# Mutating an antibody Fv against a DUF2769 domain-containing protein

The target is a DUF2769 domain-containing protein, possibly just one domain of it. The binder is an antibody Fv.

Target sequence: MEEERLAICEKCGIYNCMRNLCNSSLYINPDNNTVSDTKKKGYIKGCGCYIPTKIKRESNHCPANKW

Starting design: VH: QVQLVESGGVVVQPGGSLRLSCAASGFTSKYYVMHWVRQAPGKGLEWVSLIMQVGSQSHYSDSVKGRFTISRDNSKNSLYLQMNSLRTEDTALYYCAKFEFSTGGSYGDSAWGQGTLVTVSS VL: QSVLTQPPSASGTPGQRVTISCSGSSAIIGDDLINWYQHLPGTAPKLLIYSNSNRASGVPDRFSGSKSGTSASLAISGLQSEDEADYYCAADGPNNRYVFGGGTKLTVL

This is the structural model for those sequences.
């Protein structure tokens, strides 16, 4: 579970690897994985979550439904 | 207590190869992006490379790209740097590091080893 | 050539307030978050300030950071002899890289 969630986040265009978080200043279209720095129809805002903590809880989910 | 211990630094000739290791303890390294940073004699800190948690991406400074390869073995809590085509300007103390700038953990910290010295000399 | 520019040296006397600047292009410093490290010779570097202004664990409150536009500053108030060290700013660089400034050698007179 954790390693699968990590692998998904590492490939996500709104993941900030230096800070290990889902970037809440960016938006991702979950259907085609394009990224925008502005809100657009069909785009989901990054949650701002610290990834090492978020991936550990079974009930947590990616807001873009990637996991 | 978080600890990082580098090893493998030796004297090597230009054009040679060398593999550095970093053993992590006191934390589970697979949750963190891991880095190599170096300092040449009389110079400042220079970031060298990073590798993401499961290793799907790695990134390098322009000074080492194409010659150095970062890797990790999460089952051993370990980080590696393969250095090929070594040059005299690669002479440096090499640190492995973990950076943590957590907003969810309400603190920031970094963990560094004490470094391993690589000398590239004829 | 560093994309983050620091003065190569700074100095002060015990009890003084000193500042160390860090500047770069808007492509590097604009919306990016600046970190500061202390490096005492013979030891590993130590994080002082993360994300522009937050003190790292165990760092005394006489260390503070700020950022305005493309310029960041580390301030040390109540300067002590043990503050003599090298200080580096750092930021996220382009293409998932990390960048250190050139460093500032602080001398306590």
């Amino acid at each position: 579970m954790e390693e699968e969630r990590l692998a998904i986040c590492e490939k996500c265009g709104i993941y900030n690897c230096m800070r290990n978080l889902c970037n809440s200043s960016l938006y991702i279209n979950p259907d085609n994985n394009t990224v925008s720095d502005t809100k657009k129809k069909g785009y989901i805002k990054g949650c701002g979550c610290y990834i090492p903590t978020k991936i550990k809880r079974e009930s947590n989910h990616c807001p873009a439904n990637k996991w | 207590q978080v600890q990082l211990v580098e090893s493998g630094g030796v004297v090597v000739q230009p054009g040679g190869s060398l593999r550095l290791s970093c053993a992590a303890s006191g934390f589970t390294s697979k949750y963190y992006v891991m880095h190599w940073v170096r300092q040449a004699p009389g110079k400042g800190l220079e970031w060298v490379s990073l590798i993401m948690q499961v290793g799907s991406q790695s990134h390098y400074s322009d000074s080492v790209k194409g010659r150095f390869t970062i890797s990790r073995d999460n089952s051993k809590n370990s980080l590696y740097l393969q250095m090929n085509s070594l040059r005299t300007e690669d002479t440096a103390l090499y640190y492995c590091a973990k950076f943590e700038f957590s907003t969810g953990g309400s603190y920031g910290d970094s963990a560094w080893g004490q470094g391993t010295l690589v000398t590239v000399s004829s | 050539q560093s994309v983050l520019t620091q003065p190569p040296s700074a100095s002060g006397t015990p009890g003084q307030r000193v500042t160390i600047s860090c500047s770069g292009s808007s492509a590097i410093i604009g919306d990016d978050l600046i970190n500061w490290y202390q490096h005492l010779p013979g030891t590993a570097p130590k994080l002082l300030i993360y994300s522009n202004s937050n003190r790292a664990s165990g760092v005394p409150d006489r260390f503070s950071g700020s950022k305005s536009g493309t310029s960041a500053s580390l301030a040390i108030s109540g300067l002590q002899s043990e503050d003599e060290a090298d200080y580096y700013c750092a930021a996220d660089g382009p293409n998932n890289r990390y960048v250190f400034g050139g460093g500032t050698k602080l001398t306590v007179l």

Numbering is sequential along each chain, not by an antibody scheme. The target site combines helical residues (Glu3, Leu6, Ala7, Glu10, Lys11, Pro52) with loop residues (Tyr15 through Asn20, and Tyr50).

All structures and effects here are model predictions, untested by experiment. Each round mutates the reference, the best design so far.

## 1. Heavy-chain V33K, E100I, F101Y and light-chain R97F

Heavy-chain Val33 rests on target Cys17, and Glu100 hydrogen-bonds to target Tyr50. Heavy-chain Phe101 and light-chain Arg97 graze target Met18. The variant's predicted grip is far looser than before. No reliable pose emerges, so blame cannot be assigned.

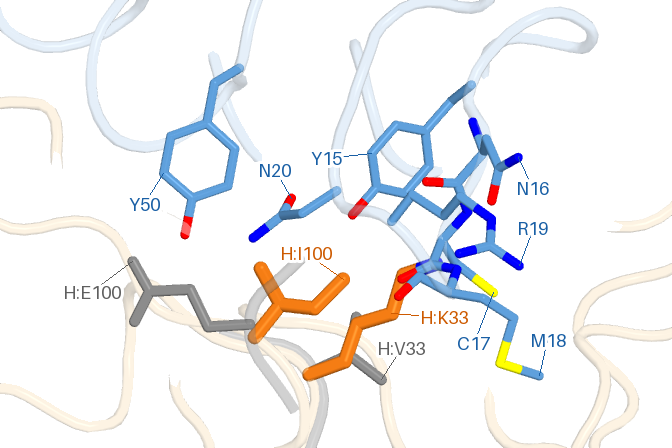
Heavy-chain V33K and E100I overlaid on the earlier pose, with old side chains gray, new ones orange, and target Tyr15 through Asn20 and Tyr50 blue. In every panel, a dashed line is a polar contact in that particular model; the text follows the consensus of the predictions, so the two can differ.

## 2. Heavy-chain K30R, Y32V, Q57K and light-chain Y98R

Heavy-chain Lys30 pairs with target Glu2 and Glu3, Tyr32 touches target Pro52, and Gln57 hydrogen-bonds to target Glu10's backbone. Light-chain Tyr98 contacts target Met18. Together, the mutations hardly alter predicted affinity, and the reference stays. Arg30 keeps the Glu3 salt bridge while the other three largely disengage, suggesting their contacts are dispensable or offset by new packing nearby.

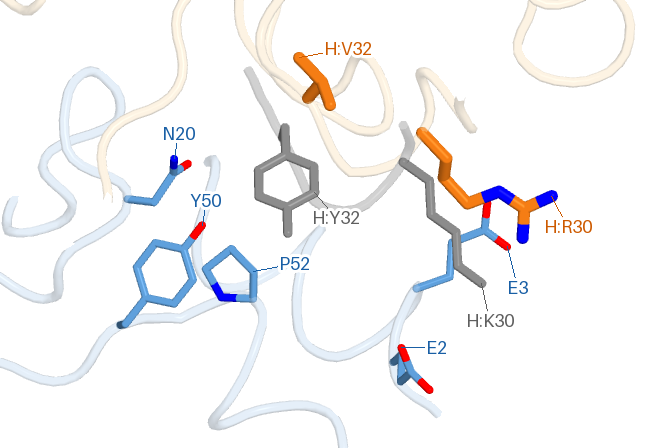
Heavy-chain K30R and Y32V with target Glu2, Glu3 and Pro52.

## 3. Heavy-chain M52T and S102D

Met52 lies against target Glu10, Tyr15 and Cys17, and Ser102 against target Tyr50. The binder bearing both mutations is predicted to engage more tightly and becomes the reference. Thr52 hydrogen-bonds to Glu10, while Asp102 only brushes Tyr50. A hydroxyl plausibly suits the carboxylate better than methionine does, though neither mutation is tested alone.

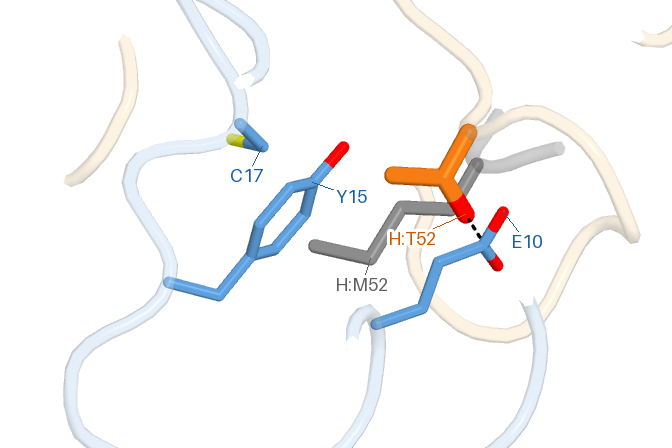
Heavy-chain M52T with target Glu10, Tyr15 and Cys17.

## 4. Heavy-chain K30N, V54F, F101S and Y107S

In the reference, Lys30 pairs with target Glu3, and Val54 contacts target Leu6 and Ala7. Phe101 and Tyr107 lean on target Arg19 and Tyr50, respectively. The set appears to impair predicted binding severely, leaving no dependable pose. Lost charge, lost aromatic packing or crowding at the helix could each contribute.

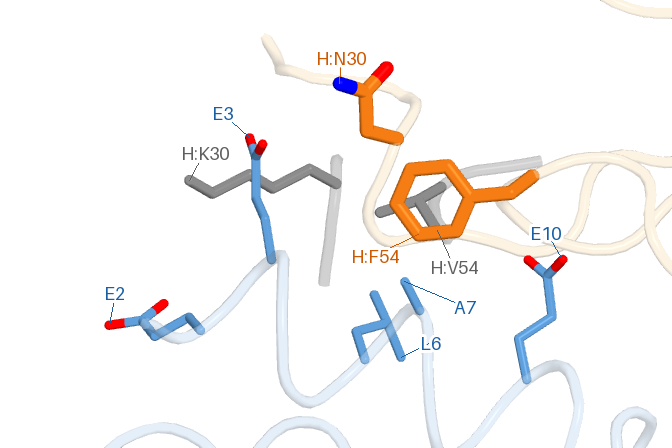
Heavy-chain V54F and K30N with target Glu3, Leu6, Ala7 and Glu10.

## 5. Heavy-chain Q53K and V54L

Gln53 hydrogen-bonds to target Glu10, Tyr15 and Asn20, while Val54 sits on target Leu6 and Ala7. Carrying both mutations, the binder is expected to bind better, and it becomes the reference. Lys53 keeps the Asn20 bond and a backbone bond to Glu10. Leu54 extends its packing to Glu3 and Glu10, so fuller coverage of the helix may explain the pair's gain.

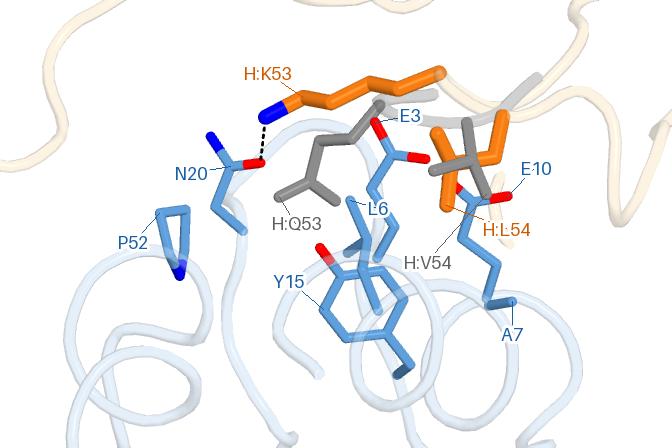
Heavy-chain V54L and Q53K with target Glu3, Leu6, Ala7, Glu10 and Asn20.

## 6. Heavy-chain L54F

Leu54 covers target Glu3, Leu6, Ala7 and Glu10. Against the reference, L54F is predicted to be much weaker. The model cannot place it reliably. A rigid ring is probably too bulky here, which may also account for round 4.

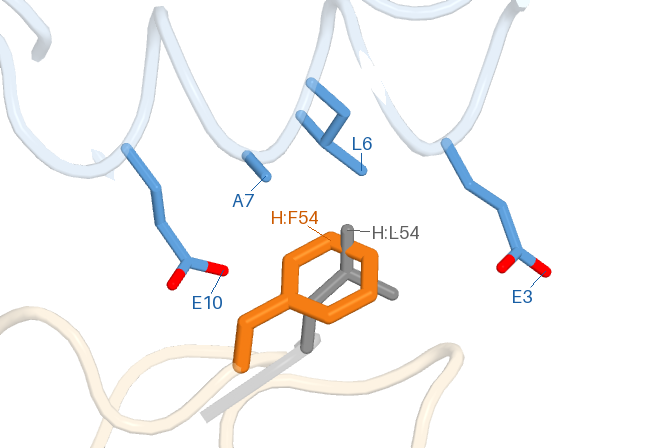
Heavy-chain L54F with target Glu3, Leu6, Ala7 and Glu10.

## 7. Heavy-chain T52R

Thr52 hydrogen-bonds to target Glu10 and touches target Cys17. The variant's computed grip is far looser, with no trustworthy pose. Although arginine complements glutamate in charge, its large, branched end probably cannot fit a space that accepts threonine or methionine.

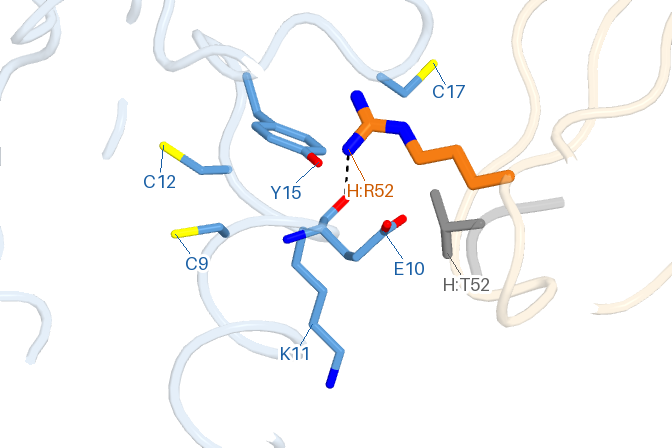
Heavy-chain T52R with target Glu10, Tyr15 and Cys17.

## 8. Heavy-chain T103W

Thr103, in CDR-H3, contacts target Arg19. The mutation leaves predicted affinity about the same and is not kept. Trp103 touches target Leu21 instead, and light-chain Asp32 gains a salt bridge to Arg19, apparently an even trade.

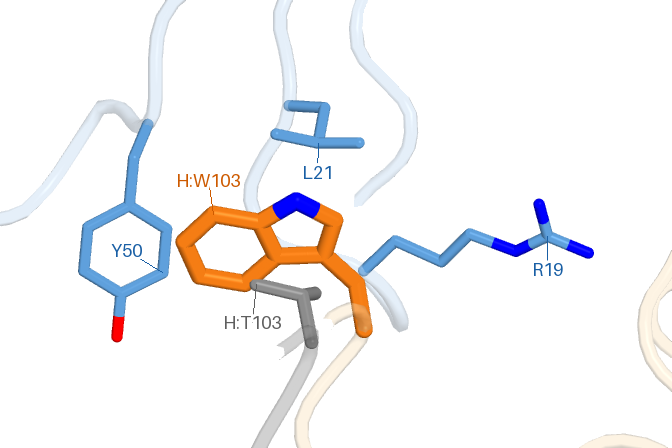
Heavy-chain T103W with target Arg19, Leu21 and Tyr50.

## 9. Light-chain R97V

Arg97, in CDR-L3, only skims target Met18. The binder bearing R97V is modelled as engaging more tightly and becomes the reference. Val97 makes equally little contact, so the contacts do not explain the gain.

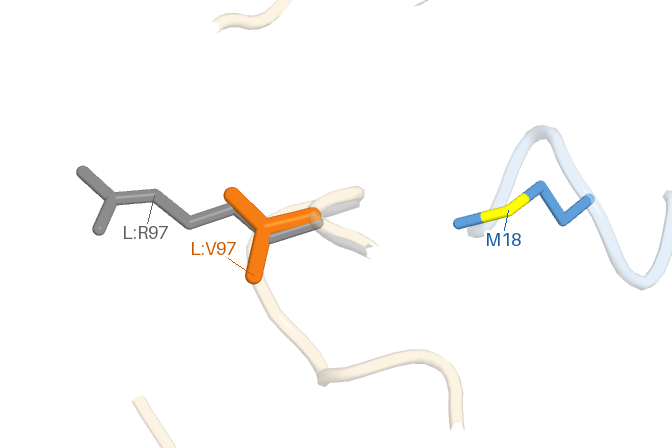
Light-chain R97V with target Met18.

## 10. Heavy-chain G104Y

Gly104, in CDR-H3, has no lasting contact with the target. G104Y appears to have no real effect on predicted binding and is not kept. The tyrosine also finds no partner, which probably explains the tie.

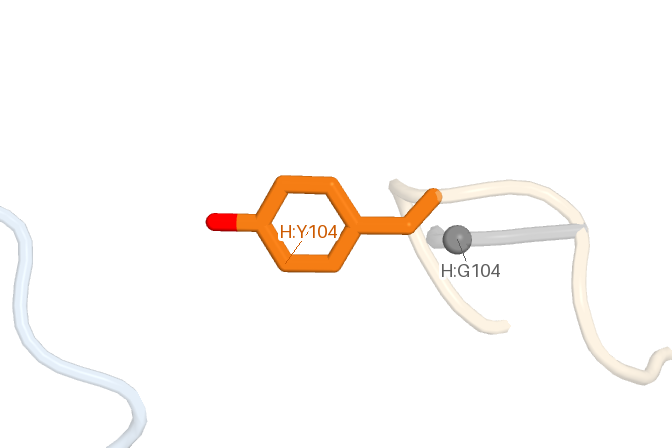
Heavy-chain G104Y, with no target residue near enough to draw.

## 11. Heavy-chain L54I, S56G, Q57L and light-chain Y98E

Heavy-chain Leu54 covers the target helix, Ser56 hydrogen-bonds to target Glu10, and Gln57 grazes Glu10 and Lys11. Light-chain Tyr98 contacts target Met18. With these mutations, the binder is expected to bind far worse. No credible pose results. Reshaping the helix contact or placing an acid beside methionine could be responsible.

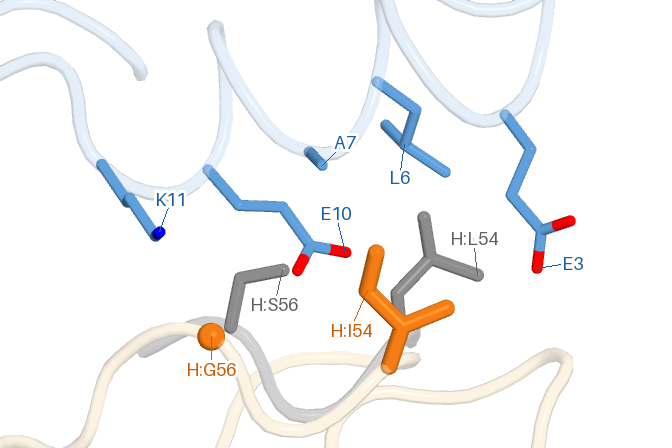
Heavy-chain L54I and S56G with target Leu6, Ala7, Glu10 and Lys11.

## 12. Heavy-chain V33S and light-chain D92E

Heavy-chain Val33 rests on target Cys17. Light-chain Asp92 touches target Met18 and pairs with Arg19. The variant is predicted to be much weaker than the reference. Glu92 keeps both contacts and hydrogen-bonds to target Asn16, but Ser33 scarcely reaches Cys17, and heavy-chain Lys30 loses its salt bridge. Lost nonpolar packing is one plausible cause.

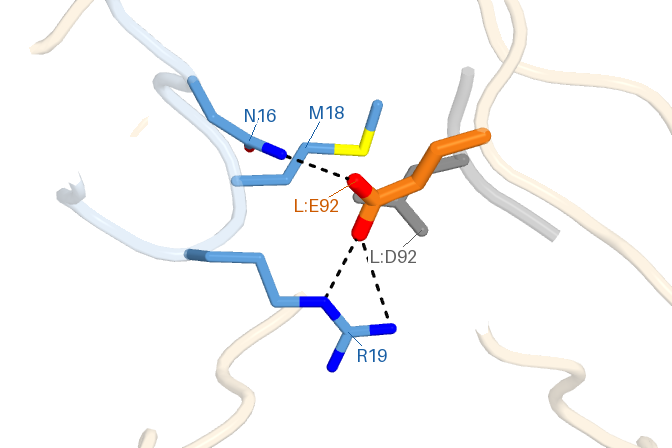
Light-chain D92E with target Asn16, Met18 and Arg19.

## 13. Heavy-chain V33G

Val33, in CDR-H1, again starts against target Cys17. The variant's predicted grip is much looser. Gly33 makes no stable contact, and light-chain Asn96 loses its hydrogen bond to target Tyr15's backbone. Together with the serine and lysine variants, this suggests the position needs a compact hydrophobic side chain.

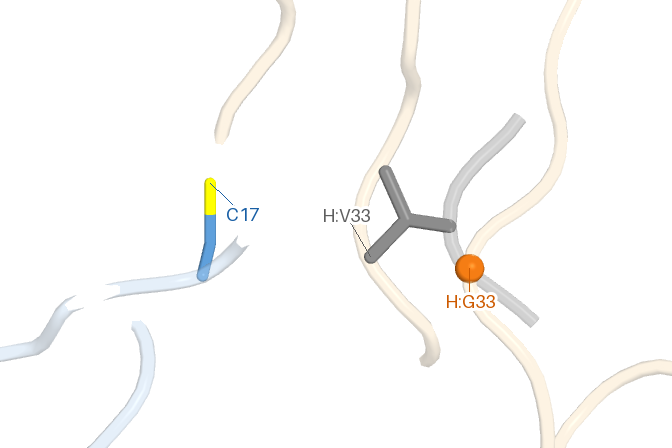
Heavy-chain V33G with target Cys17.

## 14. Heavy-chain S56A and light-chain Y98L

Heavy-chain Ser56 hydrogen-bonds to target Glu10 through both side chain and backbone, and light-chain Tyr98 contacts target Met18. The pair decreases predicted affinity and is dropped. Ala56 loses the hydroxyl bond but keeps its packing, and Leu98 still touches Met18. The cost cannot be pinned on either.

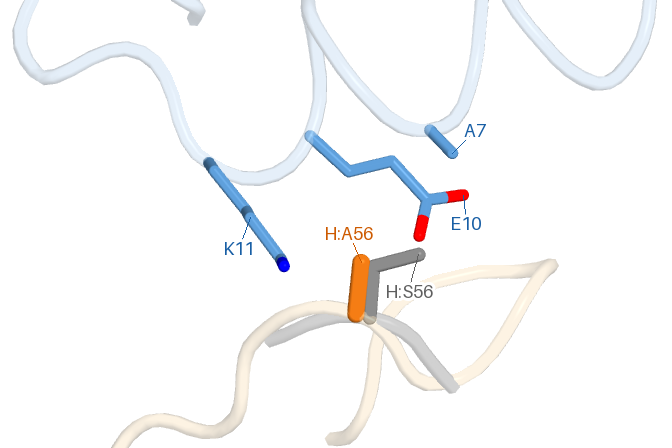
Heavy-chain S56A with target Ala7, Glu10 and Lys11.

## 15. Heavy-chain L54N and G55V

Leu54 lies along the target helix, and Gly55 brushes target Glu10. The variant is predicted to engage far less tightly, and its pose is unresolved. Asparagine gives up hydrophobic surface, while valine may strain a turn that relies on glycine's flexibility.

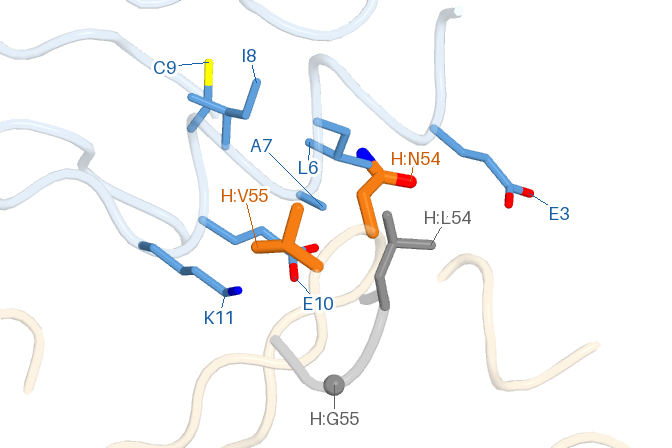
Heavy-chain L54N and G55V overlaid on the earlier pose, with target Glu3 and Leu6 through Lys11.

## 16. Light-chain G93D and N96K

Gly93 grazes target Asn16, while Asn96 hydrogen-bonds to the backbone of target Tyr15 and Cys17. The pair appears to impair modelled binding greatly. Asp93 finds no partner, and Lys96 shifts to target Cys12 and Gly13. Lysine probably cannot reproduce the way a short amide both donates and accepts backbone hydrogen bonds.

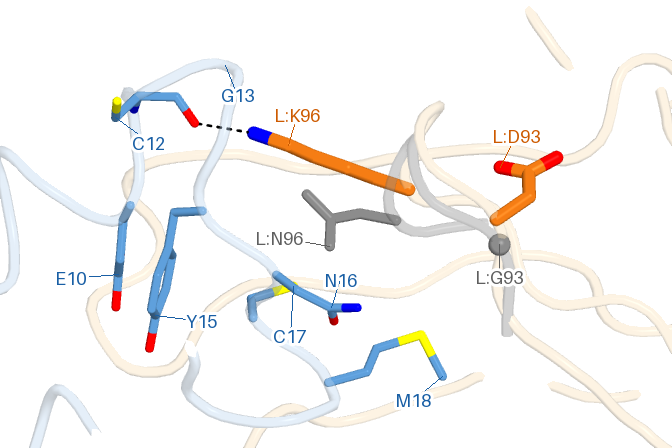
Light-chain N96K and G93D with target Cys12, Gly13, Tyr15, Asn16 and Cys17.

## 17. Heavy-chain S56G and light-chain L33F

Heavy-chain Ser56 contacts target Glu10 and Lys11, and light-chain Leu33 leans on target Arg19. Carrying both mutations, the binder is expected to bind far worse. Phe33 still meets Arg19, but Gly56 retains only its backbone bond, and heavy-chain Val33 leaves target Cys17. Lost packing may be the cause, though either mutation could drive it.

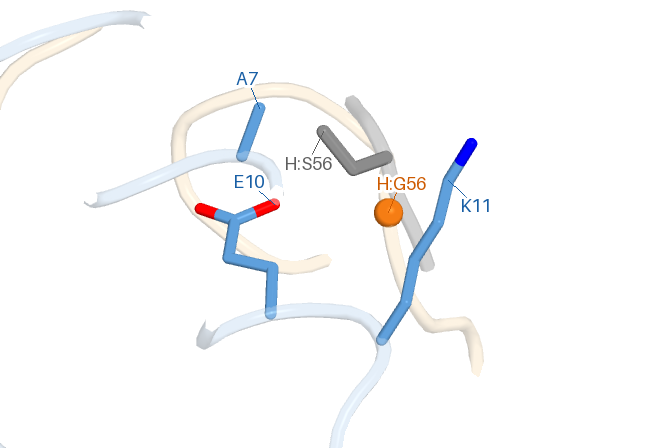
Heavy-chain S56G with target Ala7, Glu10 and Lys11.

## 18. Heavy-chain S56A, Q57A, G104Y and G105L

Ser56 hydrogen-bonds to target Glu10, Gln57 skims target Glu10 and Lys11, and neither glycine has a steady contact. The variant is predicted to be stronger and becomes the reference. Ala56 packs against target Ala7, Glu10 and Lys11, while Ala57 remains peripheral. Tyr104 now rests on target Tyr50, Leu105 grazes it, and heavy-chain Asp102 hydrogen-bonds to it. Since G104Y alone is neutral and S56A also appears in a losing pair, the gain probably depends on the combination.

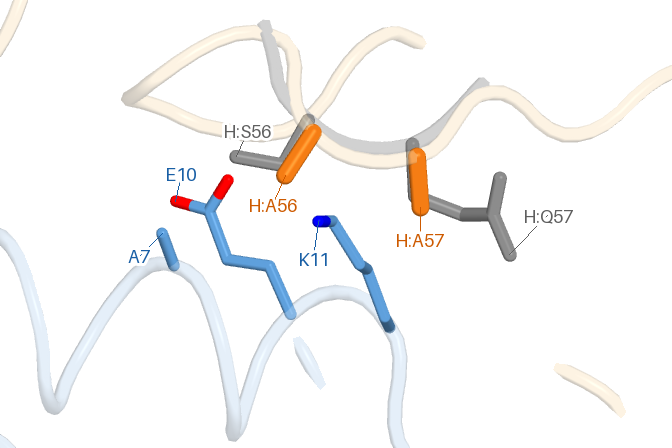
Heavy-chain S56A and Q57A with target Ala7, Glu10 and Lys11.

## The final design

The best design comes from round 18 and is predicted to bind far better than the start, with a confidently modelled interface. It carries heavy-chain M52T, Q53K, V54L, S56A, Q57A, S102D, G104Y and G105L, plus light-chain R97V.

Final sequence: VH: QVQLVESGGVVVQPGGSLRLSCAASGFTSKYYVMHWVRQAPGKGLEWVSLITKLGAASHYSDSVKGRFTISRDNSKNSLYLQMNSLRTEDTALYYCAKFEFDTYLSYGDSAWGQGTLVTVSS VL: QSVLTQPPSASGTPGQRVTISCSGSSAIIGDDLINWYQHLPGTAPKLLIYSNSNRASGVPDRFSGSKSGTSASLAISGLQSEDEADYYCAADGPNNVYVFGGGTKLTVL

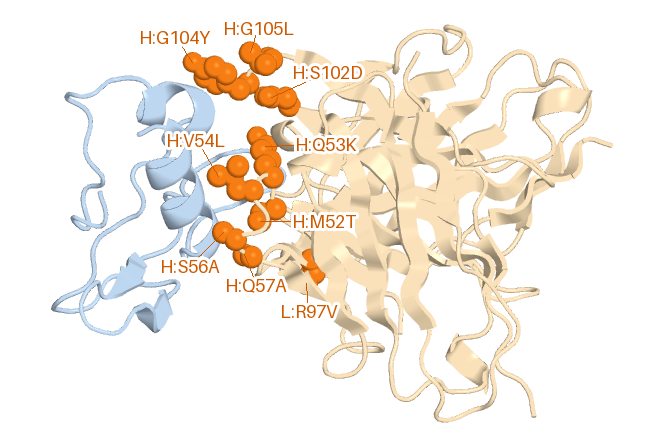
The final complex, with the target pale blue, the binder pale orange and mutated side chains as orange spheres.

## What the target wants

Along the target helix, the predictions favor a close-fitting CDR-H2: heavy-chain Thr52 bonding to Glu10, Leu54 covering Leu6 and Ala7, and alanine or serine at 56, with backbone hydrogen bonds surrounding Glu10.

At the target's Cys17 and Met18, they favor nonpolar packing, notably from heavy-chain Val33, with light-chain Asn96 bonding to the loop backbone. The best design also meets target Arg19 with light-chain Asp32 and Asp92, and target Tyr50 with heavy-chain Asp102 and Tyr104. Valine is preferred to arginine at light-chain 97, for unclear reasons.

The clearest things to avoid are arginine at heavy-chain 52, phenylalanine at 54 and glycine at 33. Glycine at heavy-chain 56 and lysine at light-chain 96 are also disfavored, though only in combinations.